The target, an M67 family peptidase from Pseudonocardiaceae (possibly a single domain of it), had this sequence: MRGKSMFHLRADLVESIVAHARRDYPRKVCGQLLGLEGASPERYVPMANADDPAVQAYSWRFDPTEQLEVHRQALARGEVSLAAVHSHSRVPLRPMTDSGLPEAYPSPKDIEFMTLQPDIHFVIVALKGRDDTEPEVRSFCLTEAGEVAEDTLRVE

The starting design, a minibinder of 93 residues, had this sequence: MSRRGRRRRYLRWLKRFVKLQAYINDRIIAFAKEMGLDDFYKEGLELREEAKRARTIEEYEEWIRKFAKNYRKFLKHVKKDPELRRIWYESEQ

Folding the sequences together gives this model.
């Protein structure tokens, strides 16, 4: 990826991602945005969070078989994965005071996984609660130097 | 993008995806060795060597399916023992 990049995302796809995140809140959700290479995403594929349900509020992963199958089907359709998607939720902490709201920014662990997926974007949605009316959605990519950069996200 | 170009991009993705799963497999190997889980240790070592030899799309896909089967079996085993489950998930943090 070159310097600051543009990532276009249709409003209905954002709505699908947010609906997915609300449905399973406070568990993290994940999925893939697919489309033609060089184009904007055409479809969102919600996928299972394969972590143990007891830790899904804090952790997410794709099931390897499901991820393989999604990519095989994308190949057959002439599509590629353009972005991986996951959500962040507000999770109660100890002490009871919560010093921060969930942020739509990749964790250190997320960044490690991003370095293994350098050709795609990483879209994160943060919800302050299941019925959050102003969810935060941000998009990221890797520079040619391997550093995390935030895209200019255009929702149309 | 041409069909040939799409297959090259897919192969590149497969190689990277296998590297990610191989990282997890290495953690399974270490855990299995420490906890005396001989079958998982042996299978993990075999998967590690097979990953090094994979070259074609079909070989990478087959490897991923074999790894996924072992990983699912491993997590089910770990889940049944509260102490193993605690140690595994602490080491993943």
């Amino acid at each position: 990826m070159r310097g600051k990049s543009m990532f276009h995302l249709r409003a209905d796809l954002v709505e699908s991602i947010v609906a997915h995140a609300r449905r399973d809140y406070p568990r993290k959700v994940c999925g893939q945005l697919l489309g033609l290479e060089g184009a904007s995403p055409e479809r969102y594929v919600p996928m299972a969070n394969a972590d143990d349900p007891a830790v899904q509020a804090y952790s997410w992963r794709f099931d390897p078989t499901e991820q393989l199958e999604v990519h095989r089907q994308a190949l057959a359709r002439g599509e590629v994965s353009l972005a991986a998607v996951h959500s962040h939720s507000r999770v109660p902490l100890r002490p009871m005071t919560d010093s921060g709201l969930p942020e739509a920014y990749p964790s250190p662990k997320d960044i490690e996984f991003m370095t293994l997926q350098p050709d795609i974007h990483f879209v994160i949605v943060a919800l302050k609660g299941r019925d959050d009316t102003e969810p935060e959605v941000r998009s990221f990519c890797l520079t040619e130097a391997g550093e995390v950069a935030e895209d200019t996200l255009r929702v149309e | 993008m041409s069909r040939r170009g799409r297959r090259r991009r897919y192969l590149r993705w497969l190689k990277r995806f296998v590297k990610l799963q191989a990282y997890i497999n290495d953690r399974i190997i270490a855990f299995a060795k420490e906890m005396g889980l001989d079958d998982f240790y042996k299978e993990g070592l075999e998967l590690r060597e097979e990953a090094k030899r994979a070259r074609t799309i079909e070989e990478y896909e087959e490897w991923i399916r074999k790894f996924a089967k072992n990983y699912r079996k491993f997590l089910k085993h770990v889940k049944k023992d509260p102490e193993l489950r605690r140690i595994w998930y602490e080491s993943e943090q």

The site centered on a target helix bearing P64, Q67, L68, H71, R72 and L75, a largely nonpolar strip interrupted by polar and charged side chains. Nearby, a second helical stretch of the target presented K109, E112 and L116, while loops supplied Q117 and the charges of E37, D51, D52, R61, D63 and D119.

The binder met this surface mainly through two helices. Helix 1 laid Y10, W13 and F17 along the central target helix and placed L20 beside the second. Helix 3 brought I64, F67 and A68 against the nonpolar strip, with E61 and R72 forming salt bridges on either side. Helix 4 reached the target's loops.

All structures and outcomes described here were computational predictions, and none came from an assay. Each design carried one mutation and was compared with the best design so far, at first the starting design.

With Y10R, in helix 1, predicted binding was essentially unchanged. The tyrosine had rested against target H71, R72 and L75. Arginine kept the contact with L75, but brought its positive charge close to target R72. Three other contacts also disappeared: the packing of binder R9, W13 and R65 against target E37, Q67 and L68, respectively. Apparently neither these nor the aromatic ring were essential. The mutation was not carried forward.

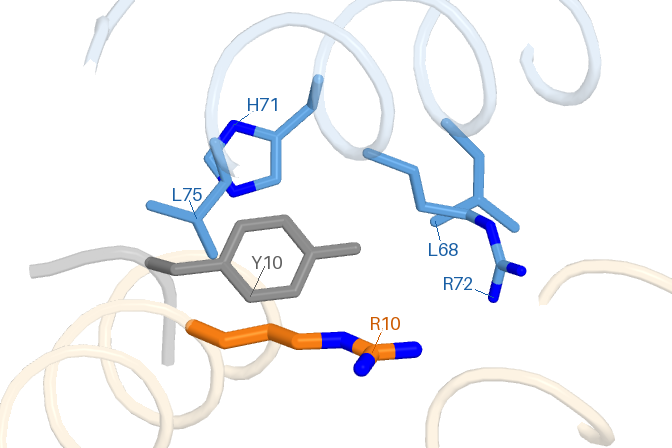
Binder mutation Y10R is shown with the old side chain in gray, the new one in orange, and target L68, H71, R72 and L75 in blue. Here and below, any dashes link polar atoms that lie close in one sampled model; the text goes by what most predictions agree on, which may be fewer bonds.

L20P, farther along helix 1, ranked lower. Leucine had touched both F113 and L116 of the target, whereas proline reached only L116. Proline also lacks the backbone amide hydrogen needed for a helical hydrogen bond, so strain in the helix may have added to the loss of contact. A new contact between binder Y23 and target E112 did not make up the difference.

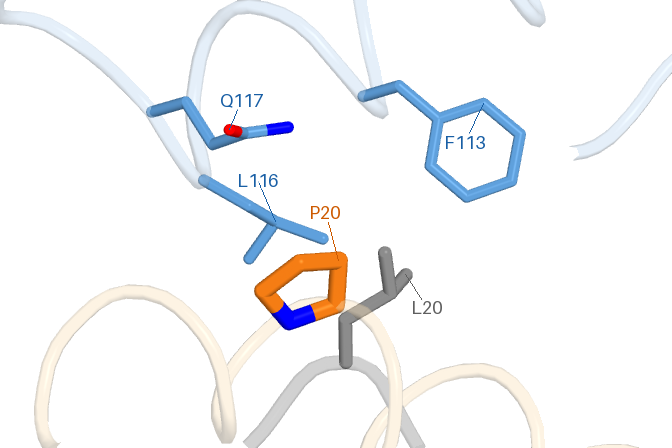
L20P is shown beside target F113, L116 and Q117.

The charge reversal E92R, in helix 4, ranked about level with the starting design. Glutamate had formed a salt bridge with target R61; arginine gave that up and lay against target K109. A salt bridge exposed to water often contributes little, because both partners are well solvated when apart, and that may have been the case here.

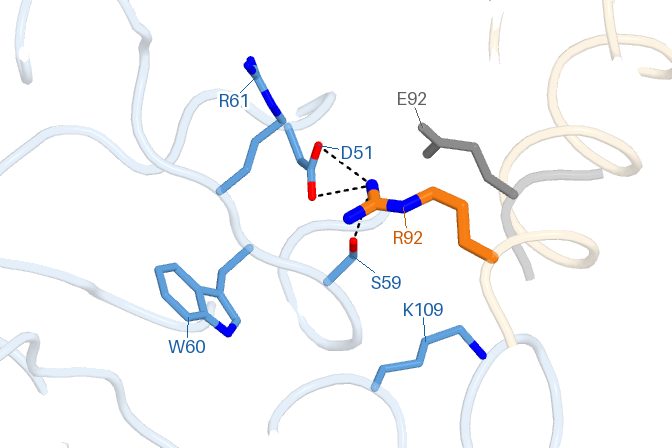
E92R is shown among target D51, S59, W60, R61 and K109.

E50M, in helix 2, reduced predicted binding. Neither side chain made a consistent contact with the target, and the only loss elsewhere, binder R9 against target E37, had been tolerated in Y10R. The contacts therefore did not explain this result. An effect on the binder's own fold was one possibility.

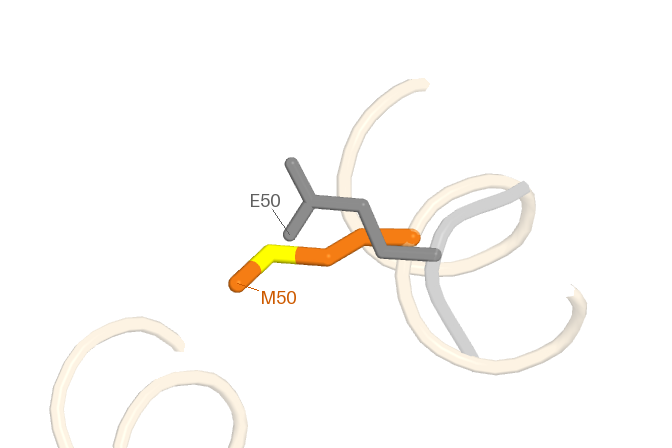
E50M is shown with no target residue near enough to be drawn.

Predicted binding stayed about the same with E92K. Lysine, like arginine, could not pair with target R61, and it only grazed target K109. A second positive residue had now replaced the glutamate without evident cost, which supported the view that this salt bridge was dispensable.

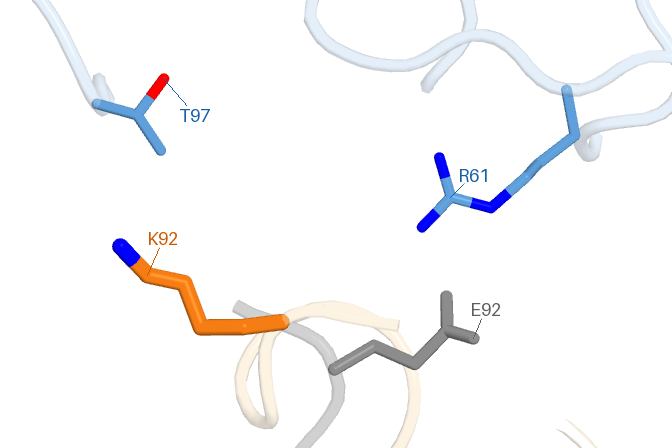
E92K is shown with target R61 and T97.

The design with A68S, in helix 3, was predicted to bind worse. Alanine had set its methyl group against target P64. Serine kept that contact and added hydrogen bonds to target D63 and T65, while binder W13 lost touch with target Q67 and binder E92 lost its bridge to target R61. Extra hydrogen bonds need not help: a hydroxyl must shed water to enter an interface, and serine favors a helix less than alanine does. Either cost could have outweighed the new bonds.

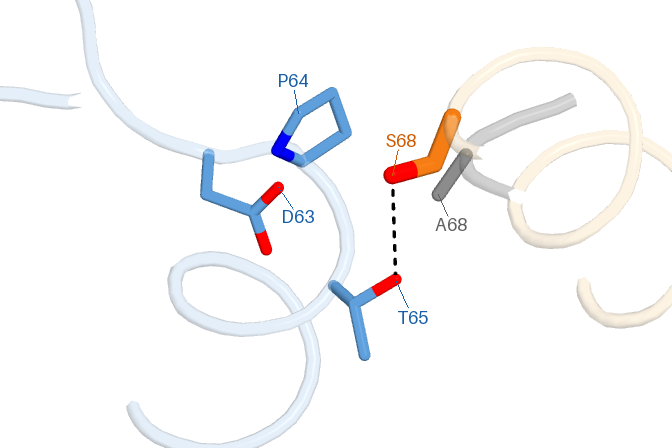
A68S is shown next to target D63, P64 and T65.

E61M, also in helix 3, ranked lower. Glutamate had done two jobs, lying against target L68 and forming a salt bridge with target R72. Methionine preserved the nonpolar contact but had no charge to offer, and a few contacts elsewhere lapsed as well. The missing bridge was the likeliest cause, especially as binder R65 had already placed a positive charge near target R72, which the glutamate may have offset.

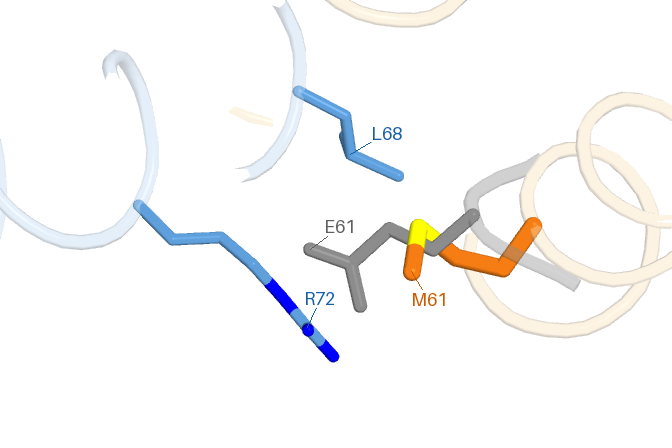
E61M is shown with target L68 and R72.

F17Q, in helix 1, left predicted binding about where it was. The phenylalanine ring had covered target P64 and Q67, while glutamine made only glancing contact with Q67 and Q117. Elsewhere, binder K19 gained a contact with target L116, binder R27 approached the similarly charged target K109, and the bridge from binder E92 was lost. The changes may have balanced out, or the ring may have contributed less than its central position suggested.

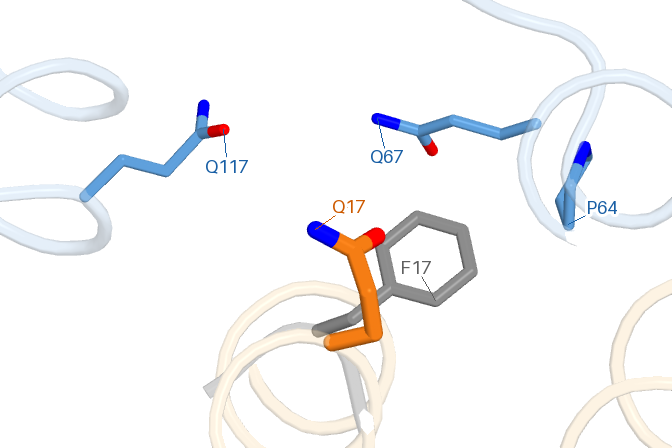
F17Q is shown near target P64, Q67 and Q117.

With E61A, predicted binding was greatly reduced. Alanine could not form the salt bridge to target R72 and was too short to do more than brush target L68. Methionine had kept the L68 contact and suffered less, which suggested that both the charge and the reach of the glutamate counted.

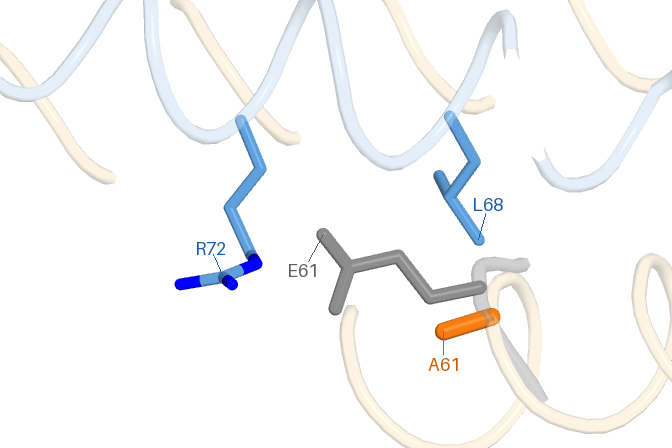
E61A is shown beside target L68 and R72.

E61Y was predicted to bind worse than the starting design. Tyrosine still lay against target L68, and binder F17 now touched that leucine too, but the bridge to target R72 was gone. The losses elsewhere included the hydrogen bond from binder W13 to target H71. As with methionine, nonpolar contact alone seemed unable to replace the charge pair.

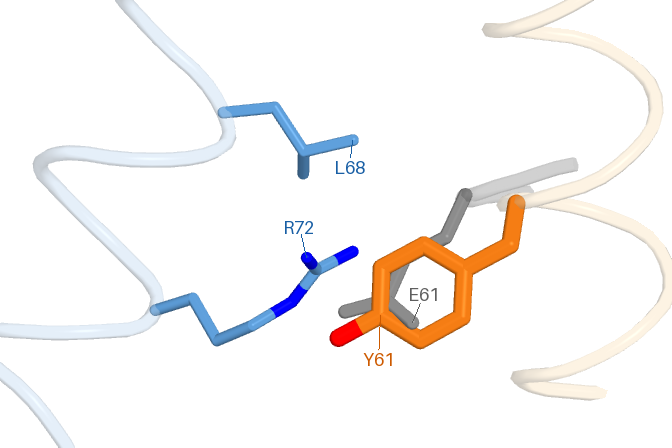
E61Y is shown alongside target L68 and R72.

The conservative mutation R85K, in helix 4, made no clear difference to the ranking. Arginine had scarcely reached target D52, whereas lysine formed a salt bridge with it. Gaining a bridge from this helix thus appeared to matter as little as losing one had at position 92, and the starting design remained the best design so far.

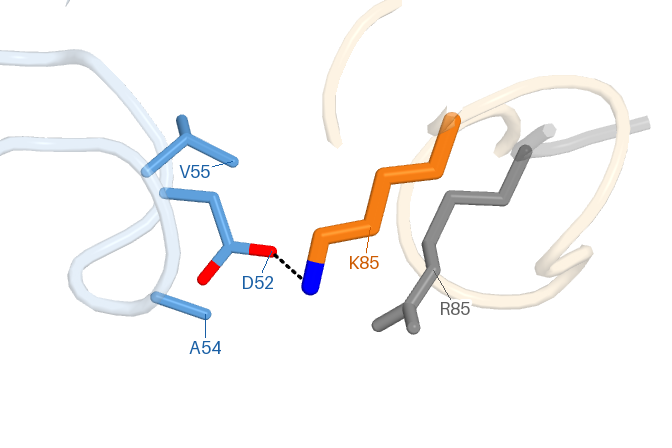
R85K is shown with target D52, A54 and V55.

E61W ranked far lower. The binder could no longer be placed reliably on the target, so there were no new contacts to interpret. Tryptophan removed the charge that had paired with target R72, and its large, rigid ring may also have been hard to fit beside target L68. Small, flexible and aromatic replacements had all fallen short of glutamate.

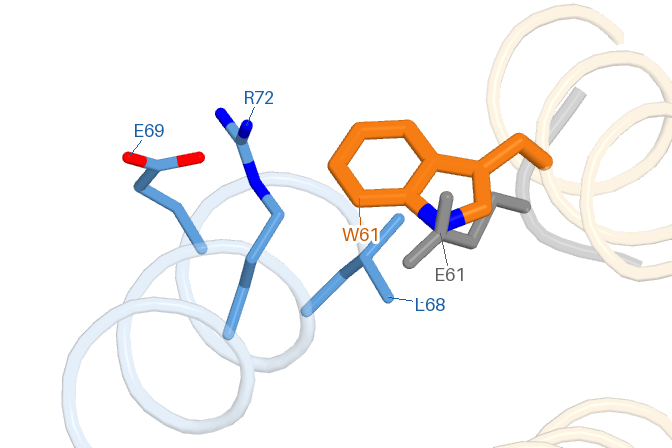
The site of E61W is shown with target L68, E69 and R72.

Predicted binding was reduced by I24R, in helix 1. Isoleucine had made only marginal contact with target R61, and the longer arginine brought a positive charge close to that residue. Binder Y23 gained a contact with target E112, but binder W13 lost its hydrogen bond to target H71. Repulsion between the arginines was a plausible cause, although Y10R had shown that like charges could be tolerated elsewhere on the site.

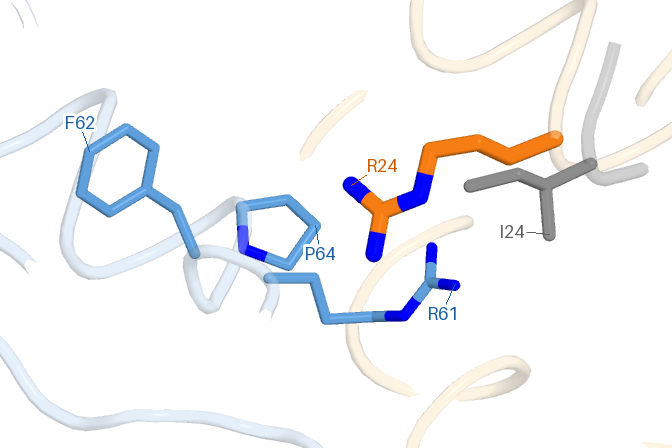
I24R is shown near target R61, F62 and P64.

The E92S design was predicted to bind about as well as the starting design. Serine gave up the bridge to target R61 and made only a faint contact with target K109. Negative, positive and small neutral side chains had all ranked alike here, so position 92 appeared to carry little of the interface.

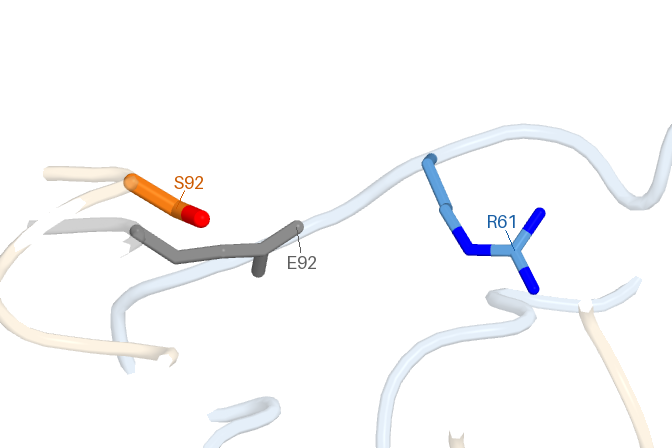
E92S is shown with target R61.

A68Y sharply reduced predicted binding. Alanine had fitted directly against target P64, and with tyrosine no dependable arrangement of the complex emerged. Most likely the helix approached the target too closely here to leave room for a ring. Together with A68S, this pointed to a need for a side chain that was both small and nonpolar.

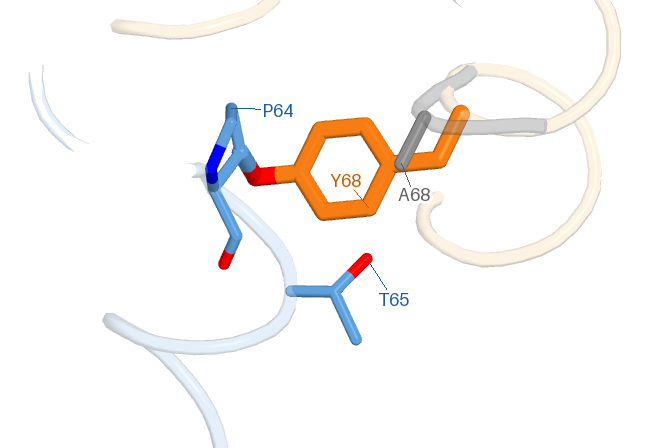
The site of A68Y is shown with target P64 and T65.

L20Q ranked higher and became the best design so far. Leucine had made only nonpolar contacts, with target F113 and L116. Glutamine gave up F113 but stayed against L116 and added a hydrogen bond to target Q117, while the neighboring binder K19 also gained a contact with L116. This partly polar patch seemed to suit a side chain with a carbon stem and an amide tip. Unlike the proline tried at the same position, glutamine is also well suited to a helix.

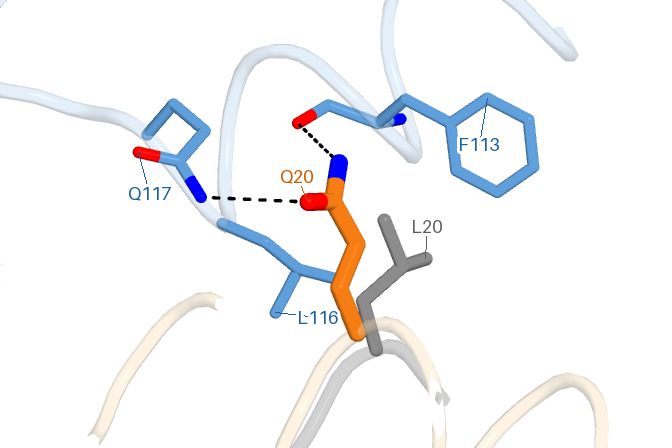
L20Q is shown beside target F113, L116 and Q117.

Y71L, made in helix 3 of the L20Q design, improved predicted binding and was carried forward with it. Tyrosine had touched target R61 and P64 and formed a hydrogen bond to R61; leucine kept only the contact with P64. The gains appeared in helix 1, where binder Y10 reached target L68, Q20 formed a hydrogen bond to the backbone of target L116, and Y23 met target E112. Near the binder's N terminus, packing against target E37 and G78 was lost. The smaller, helix-favoring leucine may have let the binder settle differently on the site, so that a local loss allowed a better overall fit.

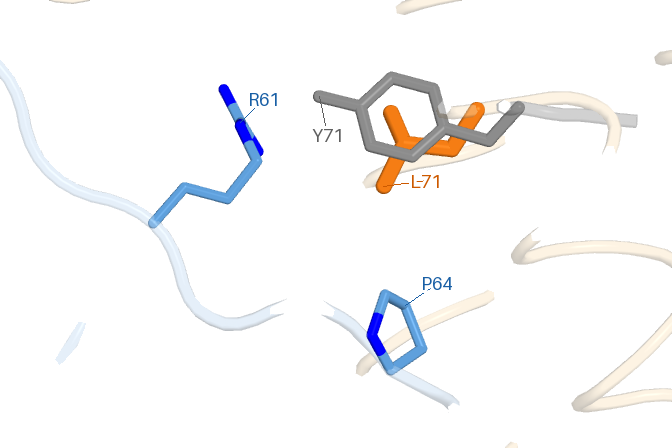
Y71L is shown with target R61 and P64.

Adding W13S, in helix 1, gave a design that ranked lower than L20Q+Y71L. Tryptophan had spanned target L68 and H71 and formed a hydrogen bond to the histidine, whereas serine hardly reached H71. The surrounding contacts shifted too: binder F17 and R65 replaced Y10 against target L68, binder Q20 touched target F113 but lost its backbone hydrogen bond, and binder K79 lost a salt bridge to target D52. The rearrangement apparently could not replace the broad indole ring, and the mutation was not kept.

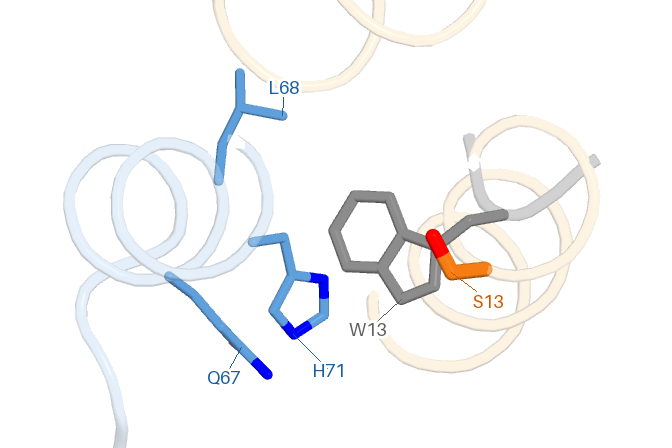
W13S is shown near target Q67, L68 and H71.

The best design overall was L20Q+Y71L, which ranked far higher than the starting design and had a confidently predicted interface. Its sequence was: MSRRGRRRRYLRWLKRFVKQQAYINDRIIAFAKEMGLDDFYKEGLELREEAKRARTIEEYEEWIRKFAKNLRKFLKHVKKDPELRRIWYESEQ

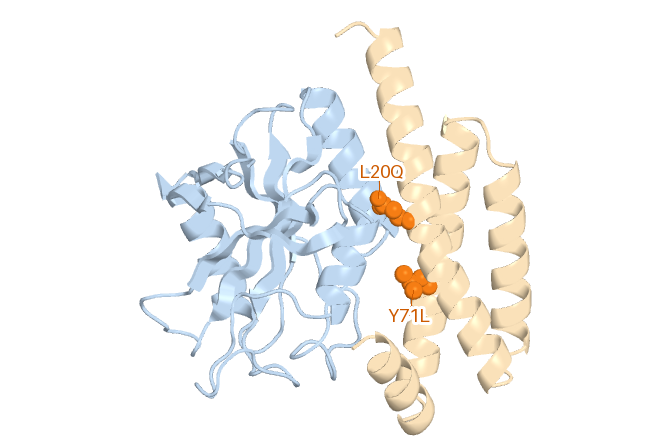
The whole final complex is shown with the target in pale blue, the binder in pale orange, and the side chains changed by L20Q+Y71L as orange spheres.

Taken together, the predictions favored a binder that covered the target's nonpolar strip around P64 and L68 and matched particular polar groups beside it. Three binder positions gave the clearest signs of carrying the interface. Position 61 did best with glutamate, which paired with target R72; position 68 with a small, nonpolar alanine against target P64; and position 13 with a large tryptophan across target L68 and H71, although serine was the only alternative tried. Predicted binding improved with glutamine at position 20, able to hydrogen-bond near target L116 and Q117, and with a compact, hydrophobic leucine at position 71. Positions 10, 17, 85 and 92 tolerated the replacements tried.

The predictions disfavored removing the charge at binder position 61, adding bulk or a hydroxyl at 68, and cutting back the side chain at 13. They also argued against proline at 20, arginine at 24 beside target R61, and methionine in place of E50, even though that residue lay away from the interface.